The nanobody covers a patch near the C-terminus of a bacterial ACP S-malonyltransferase, where an acidic helical stretch leads through a loop into a short strand. Neighbouring loops complete a surface that mixes charged and polar groups with exposed hydrophobic side chains.

Target sequence: MPKIMADHNAEGHLDALLNIWTSSAWNEVWRDASCDVESFQRLGIRHDTRDDELWRLCQQEGIILITGNRNAEGDDSLEVTIVNHRDEDSLPVLTIGDPTRLLKDRAYAARVAEQILEYVLDLENLRGVGRLYVP

Starting nanobody: QVQLQESGGGLVQAGGSLRLSCAASGSFFSILLMGWYRQAPGKQRELLASINLFGNTLYADSVKDRFTISRDNAKNTVYLQINSLKPEDTAVYYCNSLIRVTSRRQSRYWGQGTQVTVSS

Folding the sequences together gives this model.
Amino acid sequence: MPKIMADHNAEGHLDALLNIWTSSAWNEVWRDASCDVESFQRLGIRHDTRDDELWRLCQQEGIILITGNRNAEGDDSLEVTIVNHRDEDSLPVLTIGDPTRLLKDRAYAARVAEQILEYVLDLENLRGVGRLYVP
Amino acid sequence: QVQLQESGGGLVQAGGSLRLSCAASGSFFSILLMGWYRQAPGKQRELLASINLFGNTLYADSVKDRFTISRDNAKNTVYLQINSLKPEDTAVYYCNSLIRVTSRRQSRYWGQGTQVTVSS
């Protein structure tokens, strides 16, 4: 059963995506994905958990981590962690290409929602990739 | 831009074999996943086999004992060996690949398809 979680900067984005996935147009595909949603609260971890610790926990717990697009602005610790520690069994991180647009543009949000579901359903083929951008 | 070129299809007698090839060309960073699909008339396109960047393979149950996927990383080429062919294997066979086109973007590409026809 696949599990997904937002990092602390993407919780609002995941909420928006969940609203899309649970809508009447999408709910059948969403149910078929059988995807559990995790959170800092459900895992019992601090909201300010560092990116490297969060990545490791997600790998250990089988959680696909969803992040905003922060690499150009100093998200080097997550990228360094992925590059240095991923192996052939590692789960990918899904990075939202334009987090601001996701919240403003319904068509864009739908494209992101669709792409995340596609990757979640294809997870076994995507192990080891490290990072995938959505859409 | 990125292109996938399939080859190796054709007409073959039942019980025969073919080797399909798909070469990726163009400007890109890396190939994340390559796979083979087929579509018979009036049917939905179905995944047959895939191979990822580590060489791990997945097969559809319907073909897993007759088809073998492999890749040649130096040539950016994936192969599908299709053995013990049956008339129901008649279809257009498509290559598909997920390709990292920039350091921060990947896209999915399809070939044009190659016809496989199995005569009884």

All structures and binding changes here come from computation, not experiment. Residues are numbered sequentially along each chain, without an antibody numbering scheme.

At the start, the binder's CDR1 and CDR2 gather around target Asn125 and Val129. CDR3 meets the target strand from Arg131 to Tyr133 and forms salt bridges with target Glu118 and Asp122. Every mutation is made in the binder, and the starting design is the first running best.

The first variant is Asn52 to Thr, in CDR2, and the predicted call is reduced binding. Both side chains only graze target Asn125 and Arg127. Binder Asn56 gains contacts with target Glu88, but binder Leu53 leaves target Val129 and binder Arg108 loses its salt bridge to target Glu118. These indirect losses may explain the drop.

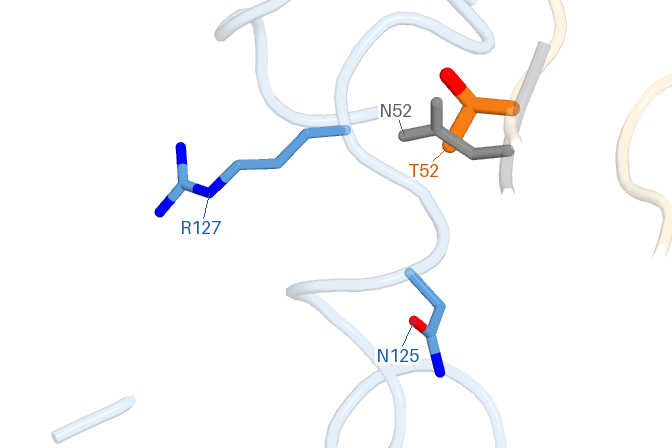
Asn52 to Thr beside target Asn125 and Arg127, with the old side chain gray, the new one orange and target residues blue. Throughout, dashed lines are the polar contacts of just the one model drawn; the description keeps to bonds found in a majority of the models.

If you change Asn56 to Lys in CDR2, predicted binding goes up. The asparagine hardly reaches target Glu88, whereas lysine lies against it and forms a salt bridge with target Asp89. A long, positive side chain plausibly suits this acidic loop. Binder Asn52 also gains a hydrogen bond to the target Glu88 backbone, although the bridge to target Glu118 is lost. Lys56 is carried forward.

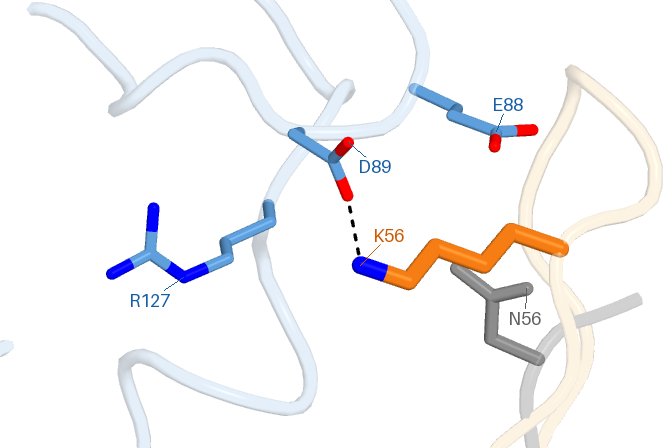
Asn56 to Lys, with target Glu88, Asp89 and Arg127.

The computed outcome for Leu58 to Arg, against the running best, is a large loss. This CDR2 leucine rests on target Glu124 and Asn125, and with arginine the binder cannot be placed reliably. Nearby acids do not seem enough to justify trading compact packing for a positive charge.

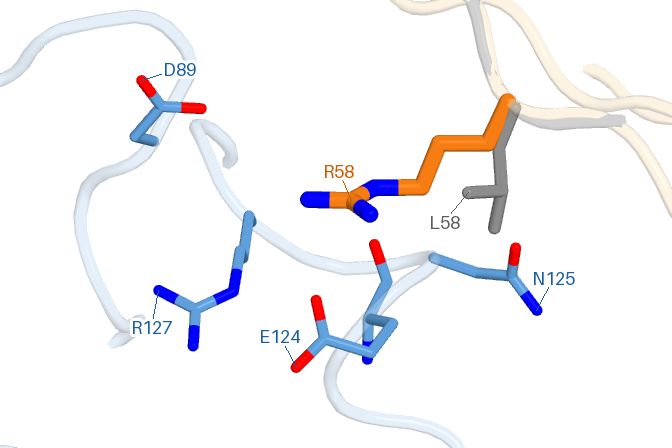
Leu58 to Arg, laid onto the earlier design's pose, with target Asp89, Glu124, Asn125 and Arg127.

In the Leu32 to Phe variant, modelled recognition of the target is much poorer. The ring keeps this CDR1 position's contact with target Val129 and adds target Leu132, but the pose shifts. Binder Asn52, Phe54 and Lys56 each lose a contact with target Arg86 or Glu88, suggesting that the extra bulk displaces CDR2.

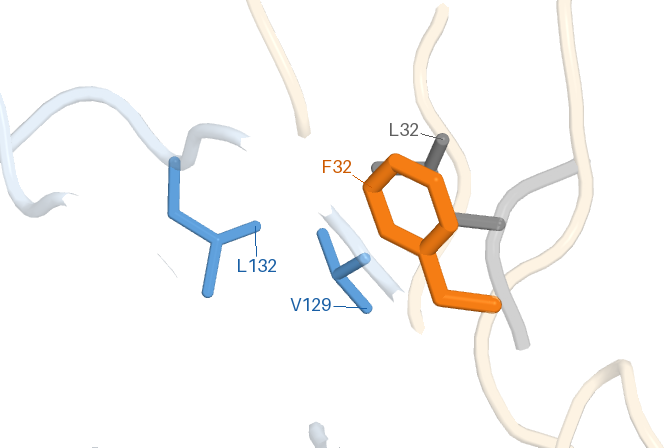
Leu32 to Phe, with target Val129 and Leu132.

Per the model, binding after Ser50 to Pro moves neither up nor down. This CDR2 position trades its hydrogen bond to target Asn125 for packing, while binder Leu33 and Leu58 lose touch with that residue. Binder Arg100 gains contact with target Tyr133, perhaps compensating. Ser50 stays.

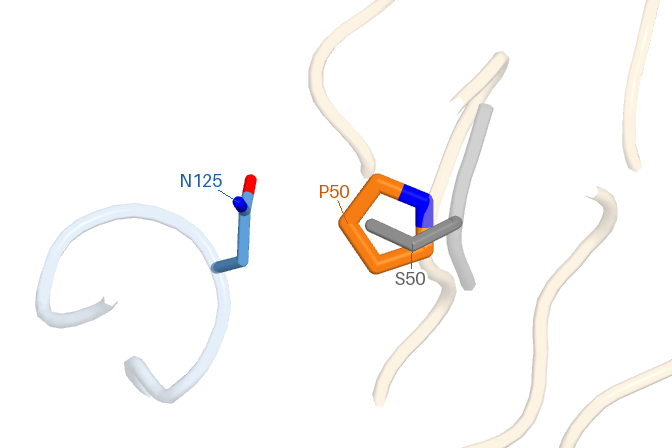
Ser50 to Pro, with target Asn125.

For Arg104 to Ile, in CDR3, the predicted call is essentially no change. Either side chain lies against target Tyr133, so this contact appears not to need a charge. The running best keeps arginine.

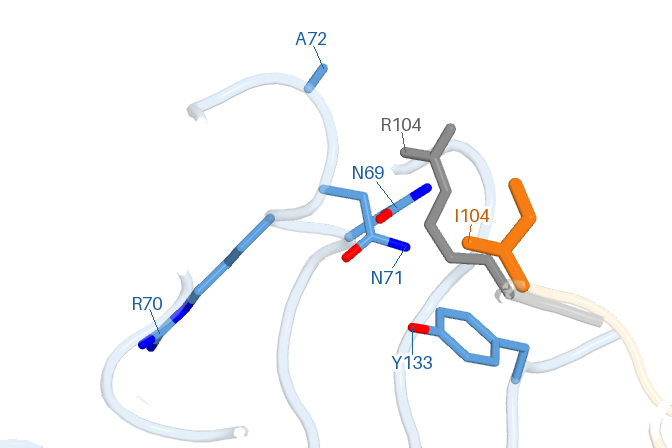
Arg104 to Ile, with target Asn69 through Ala72 and Tyr133.

If you change Leu32 to Glu, expected binding stays put. Packing against target Val129 gives way to a salt bridge with target Arg86, and binder Arg104 gains a hydrogen bond to the target Arg70 backbone. The exchange looks roughly even, and Leu32 is retained.

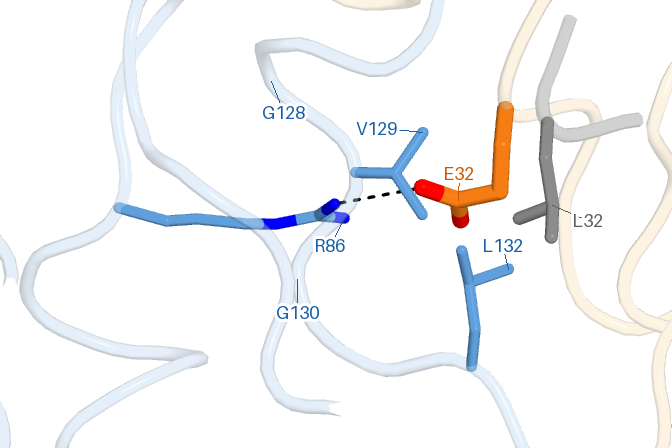
Leu32 to Glu, with target Arg86, Gly128, Val129, Gly130 and Leu132.

The predicted outcome for Asn52 to Trp is a large loss. In the running best, the asparagine hydrogen-bonds to the backbone of target Glu88 and Arg127. Tryptophan yields no dependable pose, probably because its rings are too large for a site so close to the target's main chain.

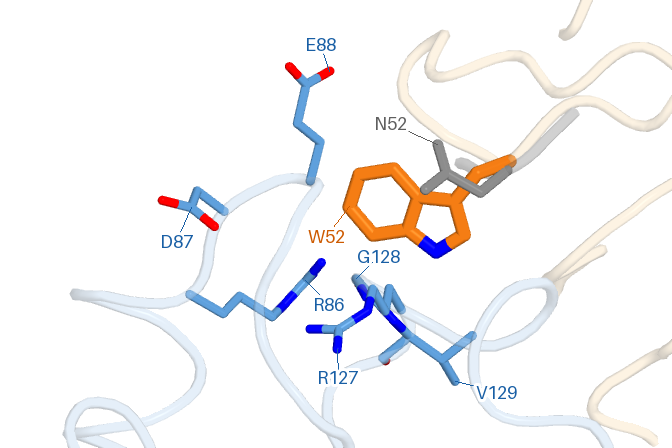
Asn52 to Trp, with target Arg86 through Glu88 and Arg127 through Val129.

In the variant combining Asn52 to Trp with Leu53 to Tyr, computed recognition is far poorer than in the running best. Asparagine's backbone hydrogen bonds are given up, along with leucine's light touch on target Arg86, Gly128 and Val129, and no convincing complex emerges. The tyrosine does not rescue the tryptophan.

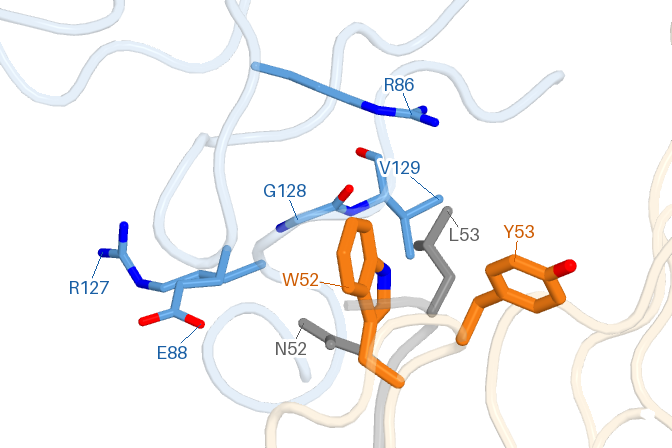
Asn52 to Trp and Leu53 to Tyr, with target Arg86, Glu88 and Arg127 through Val129.

Per the model, binding after Lys56 to Phe moves downward. The ring still leans on target Glu88 but cannot form the salt bridge to target Asp89, and binder Asn52 and Phe54 lose contacts with the same loop. This supports the idea that charge matters here, and Lys56 remains.

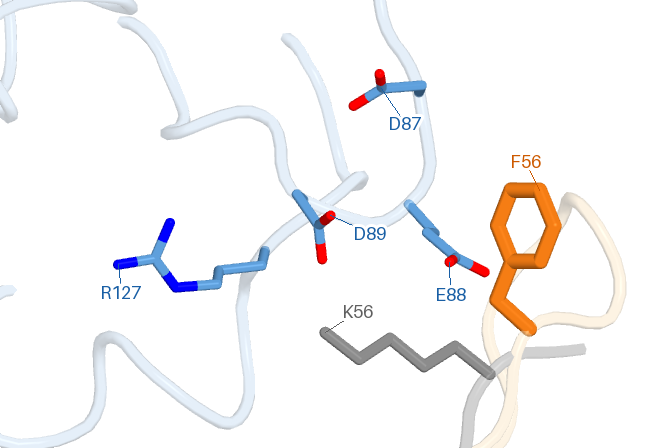
Lys56 to Phe, with target Asp87, Glu88, Asp89 and Arg127.

Next is Phe54 to Met, in CDR2, where the predicted call is about the same binding. Methionine preserves packing against target Asp87, Glu88 and Gly128, losing only target Arg86. A flexible hydrophobic chain seems able to stand in for the ring, but the mutation is not adopted.

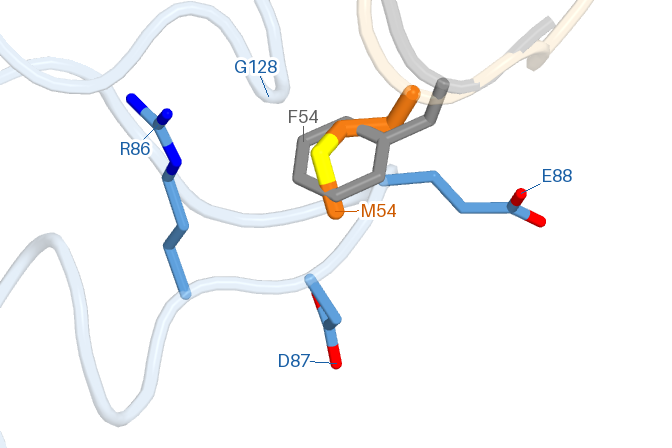
Phe54 to Met, with target Arg86, Asp87, Glu88 and Gly128.

If you change Leu53 to Gly, predicted binding falls sharply. Leucine only brushes target Arg86, Gly128 and Val129, yet without it the binder's placement becomes uncertain. The contacts do not explain so large an effect, though glycine may loosen the CDR2 loop.

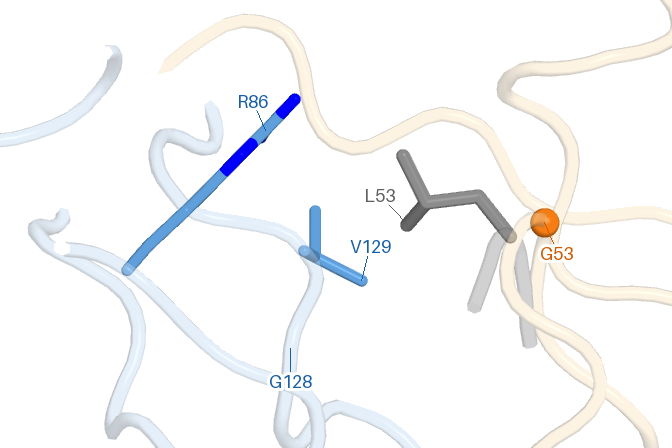
Leu53 to Gly, laid onto the earlier design's pose, with target Arg86, Gly128 and Val129.

The modelled outcome for Arg104 to Lys is a wash. Lysine sits against target Tyr133 as arginine and isoleucine do, consistent with a contact that several kinds of carbon chain can supply. Arg104 stays.

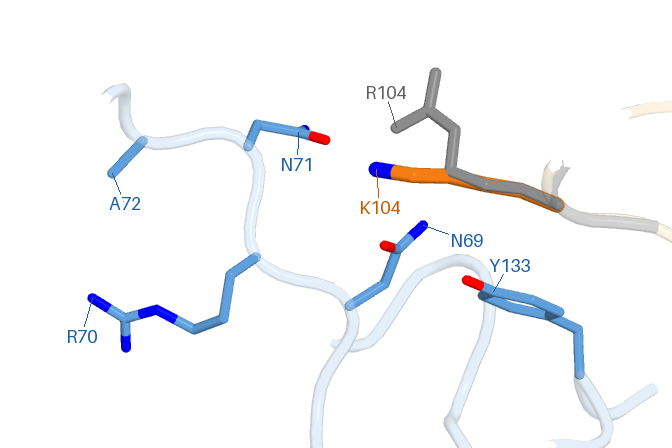
Arg104 to Lys, with target Asn69 through Ala72 and Tyr133.

In the variant with Leu53 to Tyr alone, predicted recognition is much poorer. Leucine's glancing contacts give way to a complex with no trustworthy pose. Since glycine is also heavily penalized, the position may need a medium-sized aliphatic side chain to shape or seat the loop.

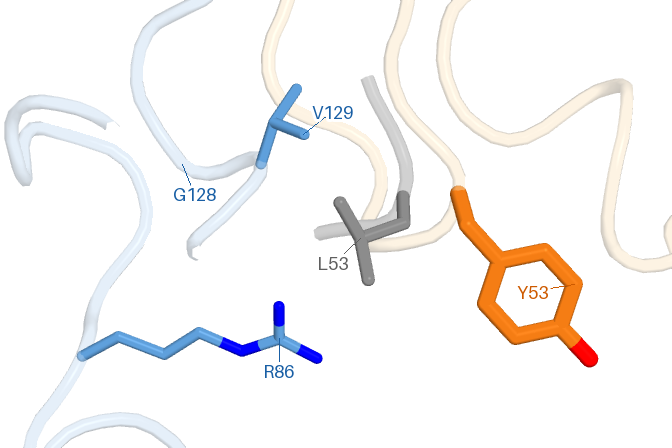
Leu53 to Tyr, laid onto the earlier design's pose, with target Arg86, Gly128 and Val129.

Per the model, binding after Leu33 to Tyr together with Ser107 to Glu moves upward. In CDR1, leucine touches only target Asn125, while tyrosine also reaches target Asp122 and Leu126 and hydrogen-bonds to the aspartate. Position 107, in CDR3, makes no lasting target contact either way. Binder Leu98 and Gln106 gain packing against target Tyr119, and binder Arg108 recovers its bridge to target Glu118, while binder Asn52 loses both backbone hydrogen bonds. The tyrosine's contacts are suggestive, but neither mutation is tested alone, so both are carried forward without separate credit.

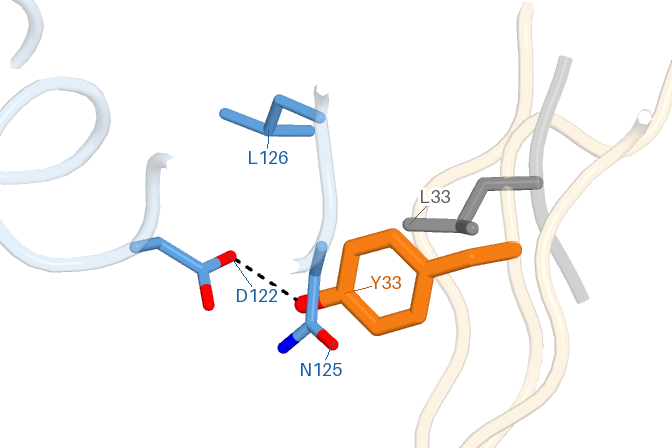
Leu33 to Tyr, with target Asp122, Asn125 and Leu126.

Asn52 to Thr returns on this new running best, and the predicted call is enhanced binding. Asparagine now only skims target Asn125 and Arg127, whereas threonine settles against Asn125. The same mutation is unfavorable in the starting design, so the intervening changes may have positioned its small, branched side chain to pack. Thr52 is kept.

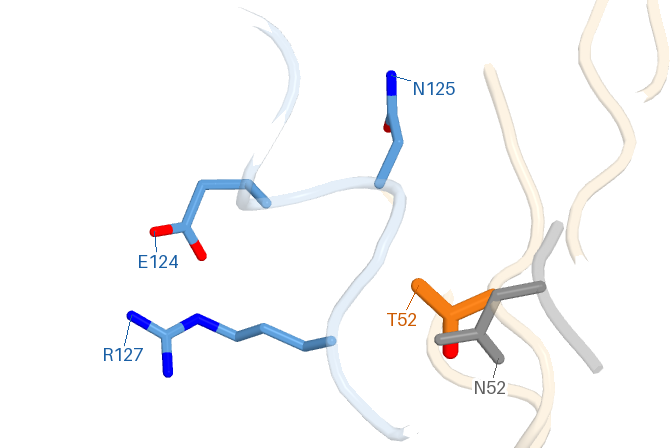
Asn52 to Thr, with target Glu124, Asn125 and Arg127.

If you change both Tyr33 to Ile and Thr52 to Ile, computed binding drops steeply. Both positions leave target Asn125, the first for target Leu126 and Val129, the second for target Glu88 and Gly128. Binder Ser50 loses its hydrogen bond to target Asn125, and binder Leu53 and Leu58 each lose a packing contact. Breaking up this cluster is a likely cause, though neither mutation can be singled out.

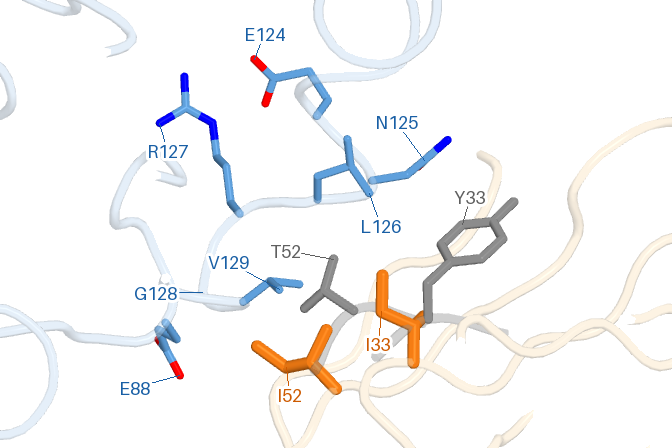
Tyr33 to Ile and Thr52 to Ile, with target Glu88 and Glu124 through Val129.

The best design overall carries Leu33 to Tyr, Asn52 to Thr, Asn56 to Lys and Ser107 to Glu. It is predicted to bind far better than the start, with a confidently modelled interface.

Final nanobody: QVQLQESGGGLVQAGGSLRLSCAASGSFFSILYMGWYRQAPGKQRELLASITLFGKTLYADSVKDRFTISRDNAKNTVYLQINSLKPEDTAVYYCNSLIRVTSRRQERYWGQGTQVTVSS

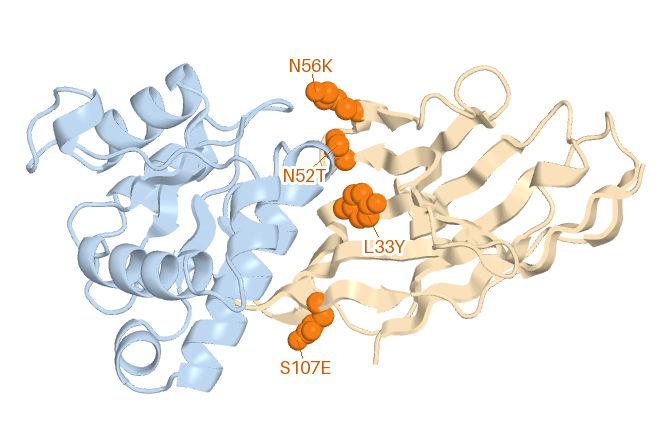
The whole final complex, with the target pale blue, the binder pale orange and side chains that differ from the start as orange spheres.

The predictions favor a binder that surrounds target Asn125, here with a hydrogen bond from Ser50 and packing from Tyr33, Thr52 and Leu58. Tyr33 is supported only alongside Glu107, and its hydrogen bond to target Asp122 does not appear in the final model. Thr52 is favored only with the other retained mutations present. At the target's Glu88 and Asp89, the preference is for a long, positive side chain at binder position 56, beside a hydrophobic Phe or Met at 54.

CDR3 holds the other side of the patch. Binder Arg100 hydrogen-bonds to the target Arg131 backbone, binder Gln106 engages target Tyr119, Leu132 and Tyr133, and binder Arg108 pairs with target Glu118 and Asp122. These three are never varied, so their importance is inferred from contacts alone. Binder position 104 accepts Arg, Lys or Ile, position 32 accepts Leu or Glu, and position 50 tolerates Pro.

The predictions argue for keeping the binder's leucines at 53 and 58, and against large aromatics at 32, 52, 53 or 56, glycine at 53, arginine at 58, and paired isoleucines at 33 and 52.